Mutating a minibinder against a bacterial YopX domain protein

The target is a bacterial YopX protein domain-containing protein: MGKKWPTNENIHIGGIFKETFRDECGSSCAFYQVVGKRAKTLVELRPIRGEDFVDETCNLGLGQVLVRPLPGQFFEDAEIITVGVCTPSAIDGRNWLHGRGEDSWRCFSEMRDGEIAHLSGYDGFYAIDKLKKEGKLPS

The starting minibinder, our first parent sequence, is: SLRRAIYDMFTPEILRRVFDGPGMPPADAIDFFVSVFLFENGVDAYDEDEVRRVVRALVDAYVRFRGNDEALVEYLRSQ

The predicted pose of the binder on its target:
Amino acid sequence: MGKKWPTNENIHIGGIFKETFRDECGSSCAFYQVVGKRAKTLVELRPIRGEDFVDETCNLGLGQVLVRPLPGQFFEDAEIITVGVCTPSAIDGRNWLHGRGEDSWRCFSEMRDGEIAHLSGYDGFYAIDKLKKEGKLPS
Amino acid sequence: SLRRAIYDMFTPEILRRVFDGPGMPPADAIDFFVSVFLFENGVDAYDEDEVRRVVRALVDAYVRFRGNDEALVEYLRSQ
Repeated sequence: MGKKWPTNENIHIGGIFKETFRDECGSSCAFYQVVGKRAKTLVELRPIRGEDFVDETCNLGLGQVLVRPLPGQFFEDAEIITVGVCTPSAIDGRNWLHGRGEDSWRCFSEMRDGEIAHLSGYDGFYAIDKLKKEGKLPS
Repeated sequence: SLRRAIYDMFTPEILRRVFDGPGMPPADAIDFFVSVFLFENGVDAYDEDEVRRVVRALVDAYVRFRGNDEALVEYLRSQ
């Protein structure tokens, strides 16, 4: 034996994690912020809002839109999610968190400072329409 | 058995969701599934090195038979 169990010591309060959803219709994501740690192995997440935006690197014809997390902007009605800690990536040290029980398949990827996510396909086109309606893109 | 417990827990659908959704590299996926299995089933009940060996075999098989769940299941049962 002699193996150490992954611990929450390197997970920082306020850290941002992403959950990615992908299917044949496209990809999307949800953002979470660390609001607590319990025992040595558990992390408490709250969902936070994201902001859709475009820049010159987006391909609007493919429904490509950028999305950034908005730290501190919690969904007031959403419950805190308690998750477990995975062994950090051997490639780049990125932390991964996992759901528990029936949600043990859920996977949360640590976001680095300034890291941007993206939408594509249907979710991307929906975001494009919303940005147009908000006056943030030309009709 | 350990193999059966791991294969029952990590079905082809779950492998697809975890492996393909985040775009996780195989090495990170192995670490993820080992962590999940030990967390859910008891770190004291299993030898991590043995769990890792079986998980690695599962991930390797998934990559080999990607897109063909029936072939994957058949292969895993034959081992």

All structures here are predicted, and every effect on binding is computed from them rather than measured.

Trial 1 makes F32E/L38F in binder helix 3. F32 lies against target C86, H98 and C107, and L38 against target W5. The pair is predicted to impair binding severely, and the variant cannot be placed reliably on the target. Burying a charge where an aromatic ring sat is a likely cost, although the two mutations are not separated.

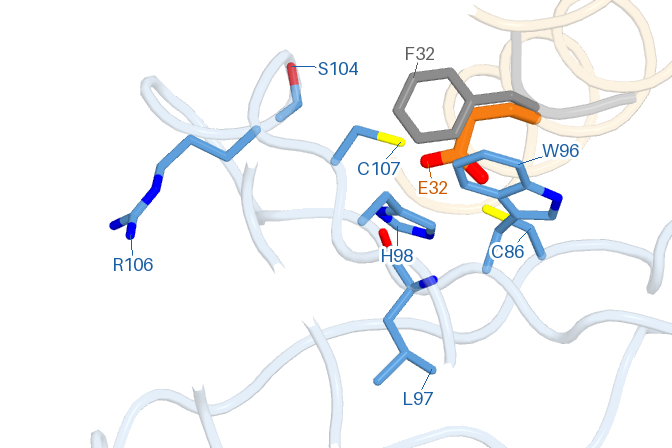
F32E overlaid on the parent pose near target C86, H98 and C107, with the old side chain gray, the new one orange and target residues blue. Only one of the repeated predictions is pictured each time, with dashes for its possible hydrogen bonds; the description keeps to bonds found in a majority of the models.

Trial 2, D28T/S35M, changes two polar residues in helix 3. D28 hydrogen-bonds to target S89, while S35 touches target C86 and bonds to the backbone of target T87. The variant is predicted to bind far more weakly, with no dependable pose. Methionine cannot replace the serine hydroxyl, and threonine may not reach the aspartate's partner.

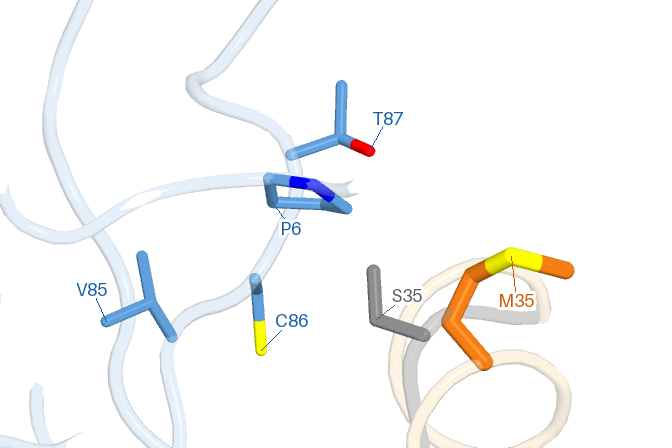
S35M overlaid on the parent pose near target P6, V85, C86 and T87.

Trial 3 is R17L/D31H/D49L. R17 in helix 2 rests on target W105, D31 in helix 3 meets target T87, and D49 in helix 4 has no lasting target contact. The combination is predicted to destabilize the complex greatly. No clear binding geometry emerges, so contacts cannot tell us which mutation is responsible.

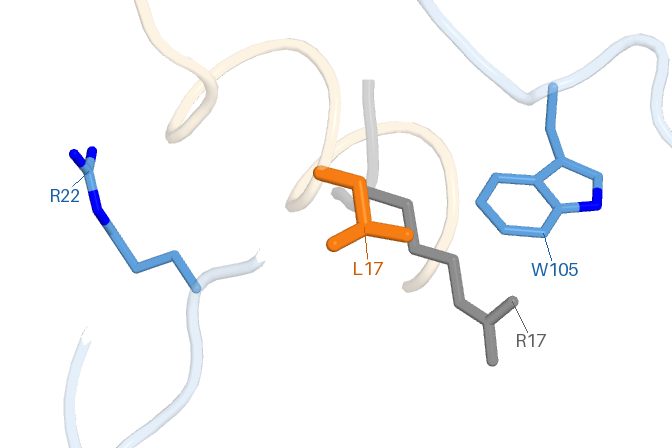
R17L overlaid on the parent pose beside target R22 and W105.

Trial 4 makes V43I/D49T. V43, in the loop after helix 3, touches target W5, whereas D49 is off the interface. Predicted binding is essentially unchanged, and we keep the starting sequence. I43 still meets target W5 and T49 finds no partner, suggesting that the loop has room for an extra carbon but gains little from it.

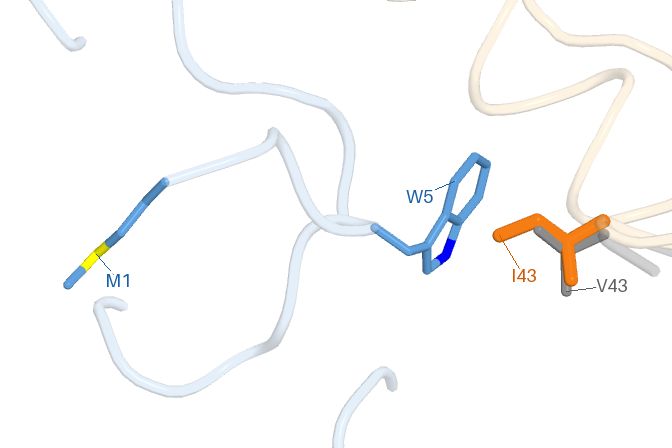
V43I beside target M1 and W5.

Trial 5 is D31R/F32I/Y46F. D31 contacts target T87, F32 sits among target C86, H98 and C107, and loop residue Y46 has no regular partner on the target. These mutations are predicted to diminish binding sharply, leaving the pose uncertain. Branched isoleucine may fit poorly in place of a flat ring, but the charge reversal could matter as much.

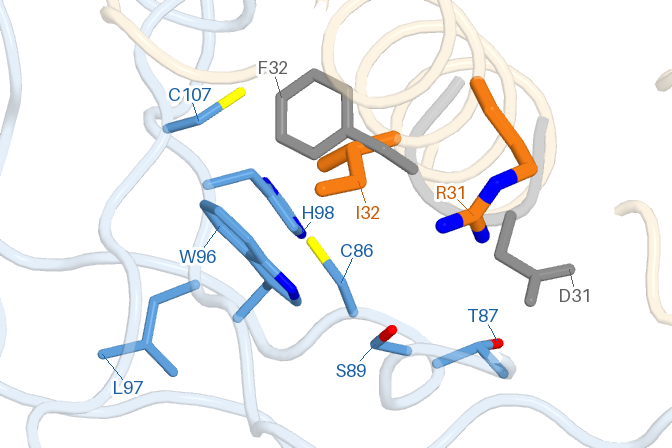
F32I and D31R near target C86, T87, H98 and C107.

Trial 6 makes P22A/V54I. P22 in helix 2 leans on target W96, and V54 in helix 4 lies outside the interface. The variant is predicted to bind more tightly and becomes the parent sequence. A22 only grazes target T20, R22 and C107, and I54 stays out of contact. However, binder G21 forms a backbone hydrogen bond with target R22, replacing one from binder D20, and binder M24 reaches target C107. Removing proline may let this segment settle differently, even as contacts with target S104 and K3 lapse elsewhere.

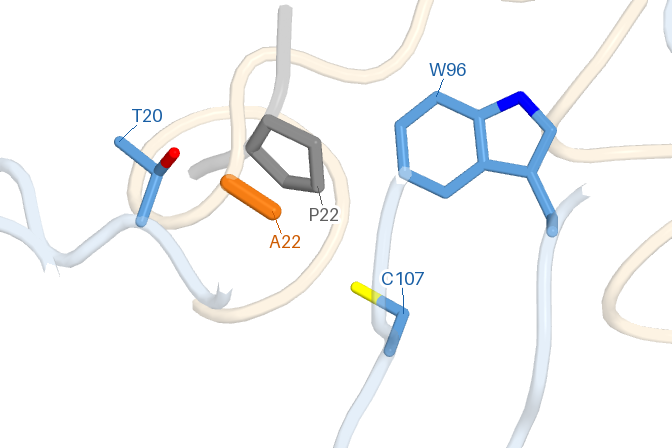
P22A near target T20, W96 and C107.

Trial 7, D31A/R53E, shortens the residue touching target T87 and reverses a charge in helix 4, off the interface. It is predicted to impair binding heavily, and no reliable pose remains. Every variant that replaces D31 has fared this way, which suggests the aspartate matters, but each carries other mutations too.

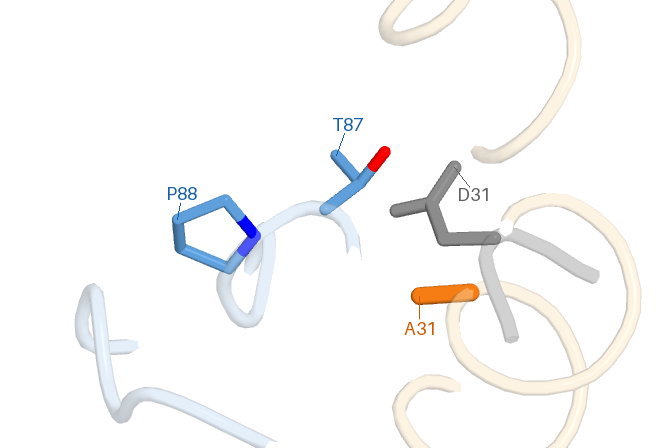
D31A beside target T87 and P88.

Trial 8 makes I54V/A57E at two helix 4 positions that do not engage the target. Binding is predicted to stay about the same, and the parent sequence stands. Neither new residue reaches the target, though binder E40 regains contact with target S104. Since valine returns at no apparent cost, P22A is the likelier source of the gain in trial 6.

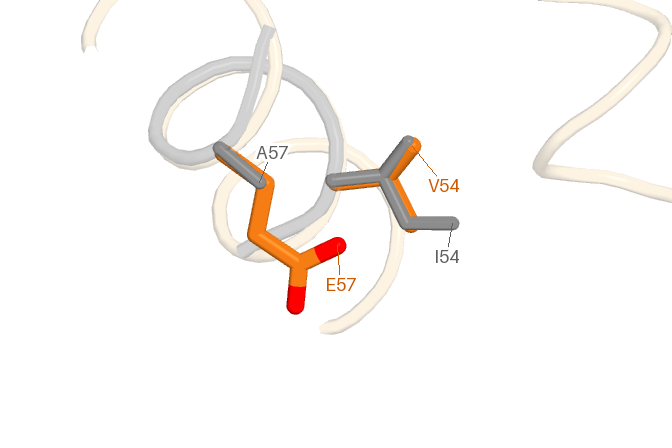
I54V and A57E, with no target residue near enough to draw.

Trial 9 is A22M/E48M. A22 brushes target T20, R22 and C107, while E48 in helix 4 currently has no persistent contact. The predicted effect is neutral, so neither mutation is kept. M22 spreads across target E19, T20, W96 and C107 through S109, and M48 reaches target W5. Binder R17 gains a salt bridge to target E19, but binder G21 loses its backbone bond. A larger interface need not mean tighter predicted binding, perhaps because ordering flexible side chains has a cost.

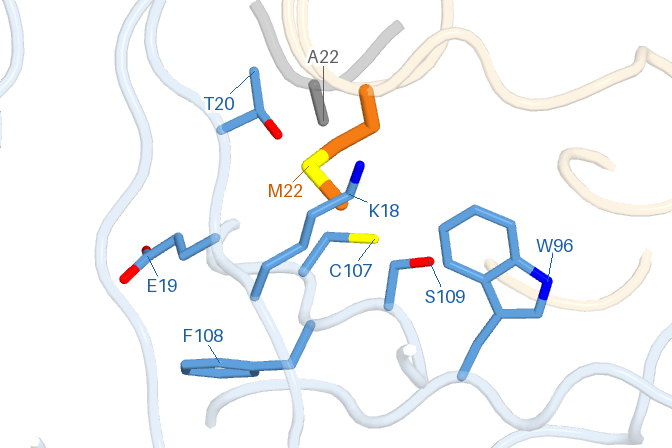
A22M among target E19, T20, W96, C107, F108 and S109.

Trial 10 makes V34L/E40F in helix 3. V34 has no consistent target contact, whereas E40 lies against target R100 and hydrogen-bonds to the backbone of target G101. The pair is predicted to destabilize the complex severely. Neither new residue holds a contact, and the bond from binder G21 to target R22 disappears. Phenylalanine cannot accept the glutamate's hydrogen bond, a plausible cause, though V34L may contribute.

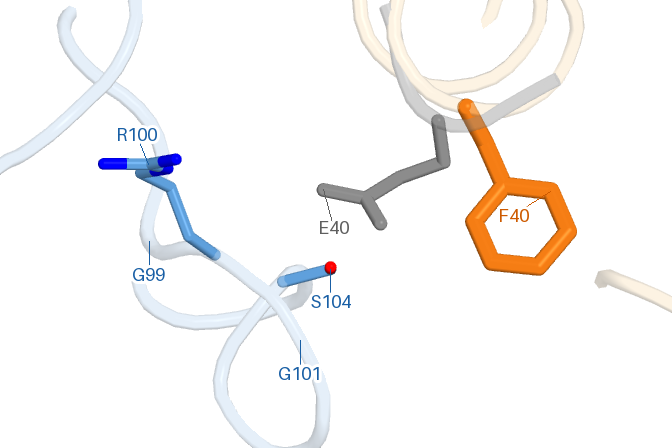
E40F near target G99, R100, G101 and S104.

Trial 11 is I14V/A22S/V43P. I14 in helix 2 rests on target W105, A22 skims target T20, R22 and C107, and V43 meets target W5. Predicted binding hardly moves, and the parent sequence is retained. V14 and S22 make only glancing contacts, while P43 touches target K4 and W5. Binder V18 picks up target W105, but binder L38 and E40 lose packing, so gains and losses may cancel.

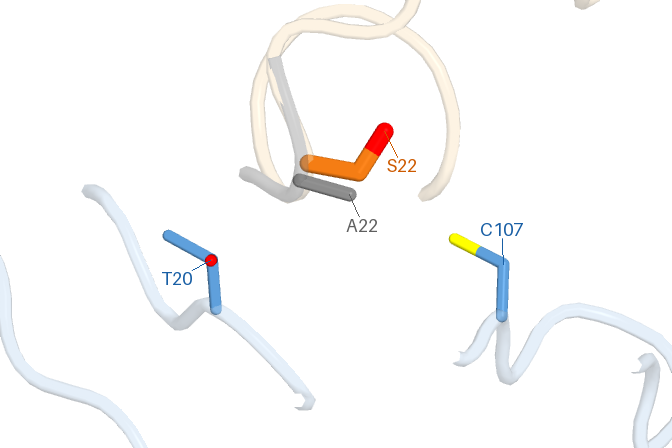
A22S beside target T20 and C107.

Trial 12, F39L/V43A, shrinks two hydrophobic residues. F39 in helix 3 nestles against target L42, H98 and R100, and V43 against target W5. The variant is predicted to bind more weakly. A43 keeps its contact, but L39 no longer reaches target L42. Leucine probably underfills the site, and a new salt bridge from binder E40 to target R100 does not appear to compensate.

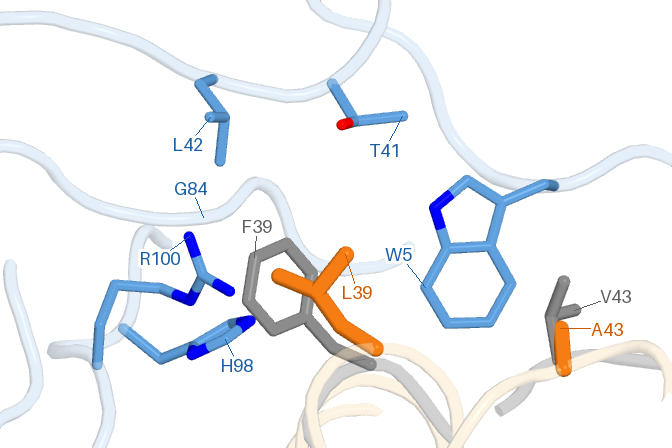
F39L and V43A near target W5, L42, H98 and R100.

Trial 13 makes S35D/V43P. S35 touches target C86 and bonds to the backbone of target T87, while V43 sits on target W5. The pair is predicted to improve binding, and both mutations enter the parent sequence. D35 preserves the serine's contacts and adds a salt bridge to target K3 and another hydrogen bond to target T87. P43 stays on target W5, and binder D28 gains a bond to the backbone of target A90, although binder G21 loses its bond. V43P was part of a neutral variant in trial 11, so the new charge pair is the more likely explanation.

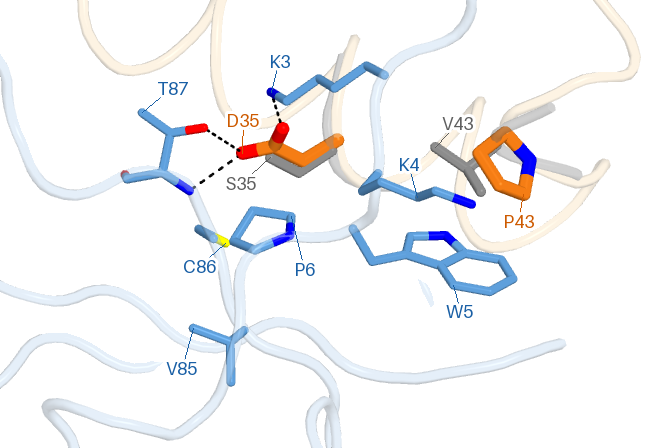
S35D and V43P with target K3, W5, C86 and T87.

Trial 14 is F39I/E48P. In this parent sequence, F39 contacts target W5, L42, H98 and R100, and E48 touches target K3. The mutations are predicted to diminish binding. P48 still meets target K3, but I39 retains only target W5, and binder D35 slips off target C86. Again an aliphatic side chain seems unable to span the ring's site, though proline could also disturb helix 4.

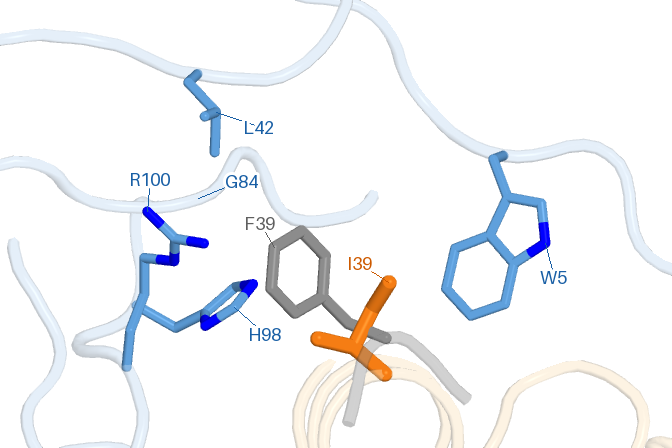
F39I near target W5, L42, H98 and R100.

Trial 15 makes M24Q/F39L. M24, in the loop before helix 3, covers target W96 and C107, and F39 bridges target W5, L42, H98 and R100. The variant is predicted to bind much more weakly. Q24 loses target C107, and L39 loses target L42 and R100. The drop exceeds that in trial 12, so a polar amide on a hydrophobic patch may add to the cost, although the parent sequences differ.

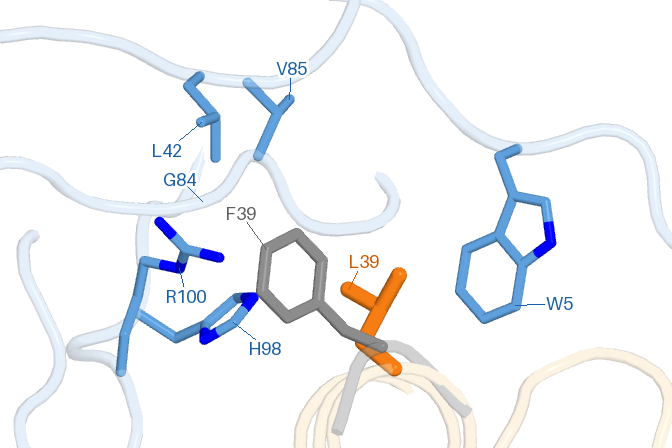
F39L with target W5, L42, G84, H98 and R100.

Trial 16 is M24L/D28Q/V36A. M24 touches target W96 and C107, D28 hydrogen-bonds to target S89 and the A90 backbone, and V36 in helix 3 meets target H98 and S104. Together they are predicted to impair binding greatly. L24 keeps only target W96, A36 keeps only target H98, and Q28 touches target S89 and W96 without the hydrogen bonds. Despite some new contacts from binder F32 and E40, these losses probably add up.

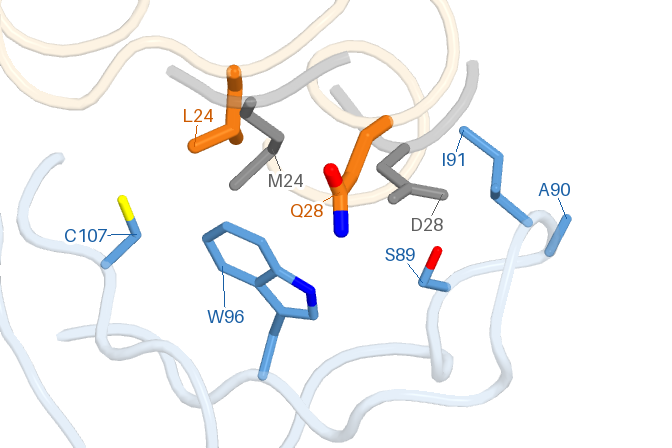
D28Q and M24L near target S89, A90, W96 and C107.

Trial 17 makes I14T/F19L/L38F. I14 lies on target W105, F19 in helix 2 does not engage the target, and L38 now touches target K3. The set is predicted to stabilize the complex and is carried into the parent sequence. T14 and F38 keep the same partners, and L19 has none. Binder V34 now also touches target K3, and binder P43 forms a backbone hydrogen bond with it. Better enclosure of this lysine may explain the gain, but no single mutation can be credited.

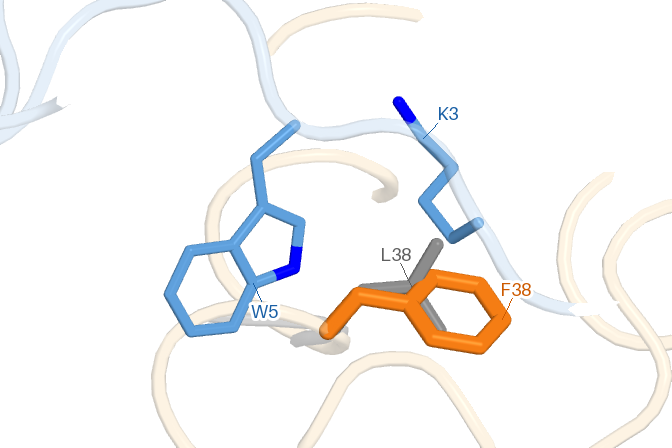
L38F beside target K3 and W5.

Trial 18 is D35E/E40L/P43V. D35 pairs with target K3, bonds to target T87 and touches target P6 and C86. E40 bonds to the backbone of target G101, and P43 bonds to that of target K3 while resting on target W5. The variant is predicted to bind far more weakly. E35 preserves the salt bridge and hydrogen bonds, but the backbone bonds made by binder positions 40 and 43 vanish, and L40 scarcely reaches the target. Target K3 gains a salt bridge with binder E48 but also lies near the like charge of binder R52. The lost bonds and this repulsion are plausible causes.

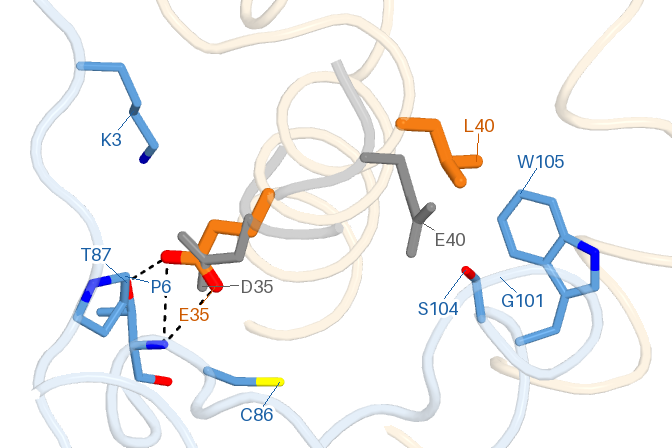
D35E and E40L with target K3, T87, G101 and S104.

The best design is the parent sequence from trial 17, carrying I14T/F19L/P22A/S35D/L38F/V43P/V54I. It is predicted to bind far more tightly than the starting design, with a confidently modelled interface.

Its sequence is: SLRRAIYDMFTPETLRRVLDGAGMPPADAIDFFVDVFFFENGPDAYDEDEVRRIVRALVDAYVRFRGNDEALVEYLRSQ

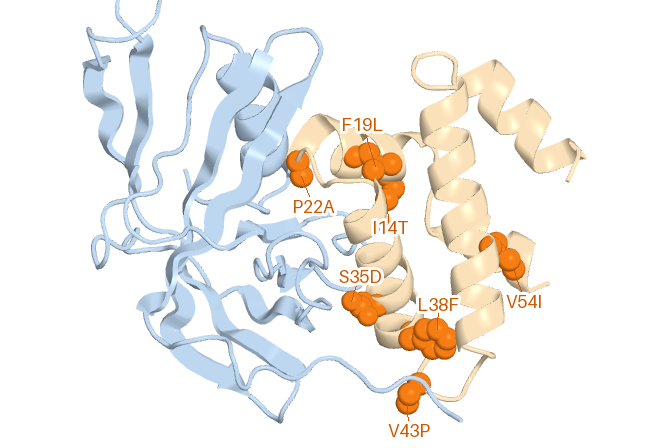
The final complex, with the target pale blue, the binder pale orange and side chains that differ from the start as orange spheres.

Against this target, the predictions favor a helix 3 that combines aromatic packing with well-placed acids. Binder F32 covers target C86, H98 and C107, while binder F39 spans target L42, H98 and R100, with binder V36 between them. Among the binder's acids, D28 bonds to target S89 and A90, D31 touches target T87, D35 engages target K3 and T87, and E40 bonds to the backbone of target G101. Around this core, they favor methionine at binder position 24 against target W96 and C107, and binder V34, F38 and P43 around target K3.

Binder position 22 accommodates alanine, serine or methionine, and position 14 also appears tolerant. Because mutations were always combined, each preference remains an inference. With that caution, the predictions argue against replacing the rings at binder positions 32 and 39, removing the acids at 28, 31 and 40, putting methionine at 35, or exchanging M24 for leucine or glutamine.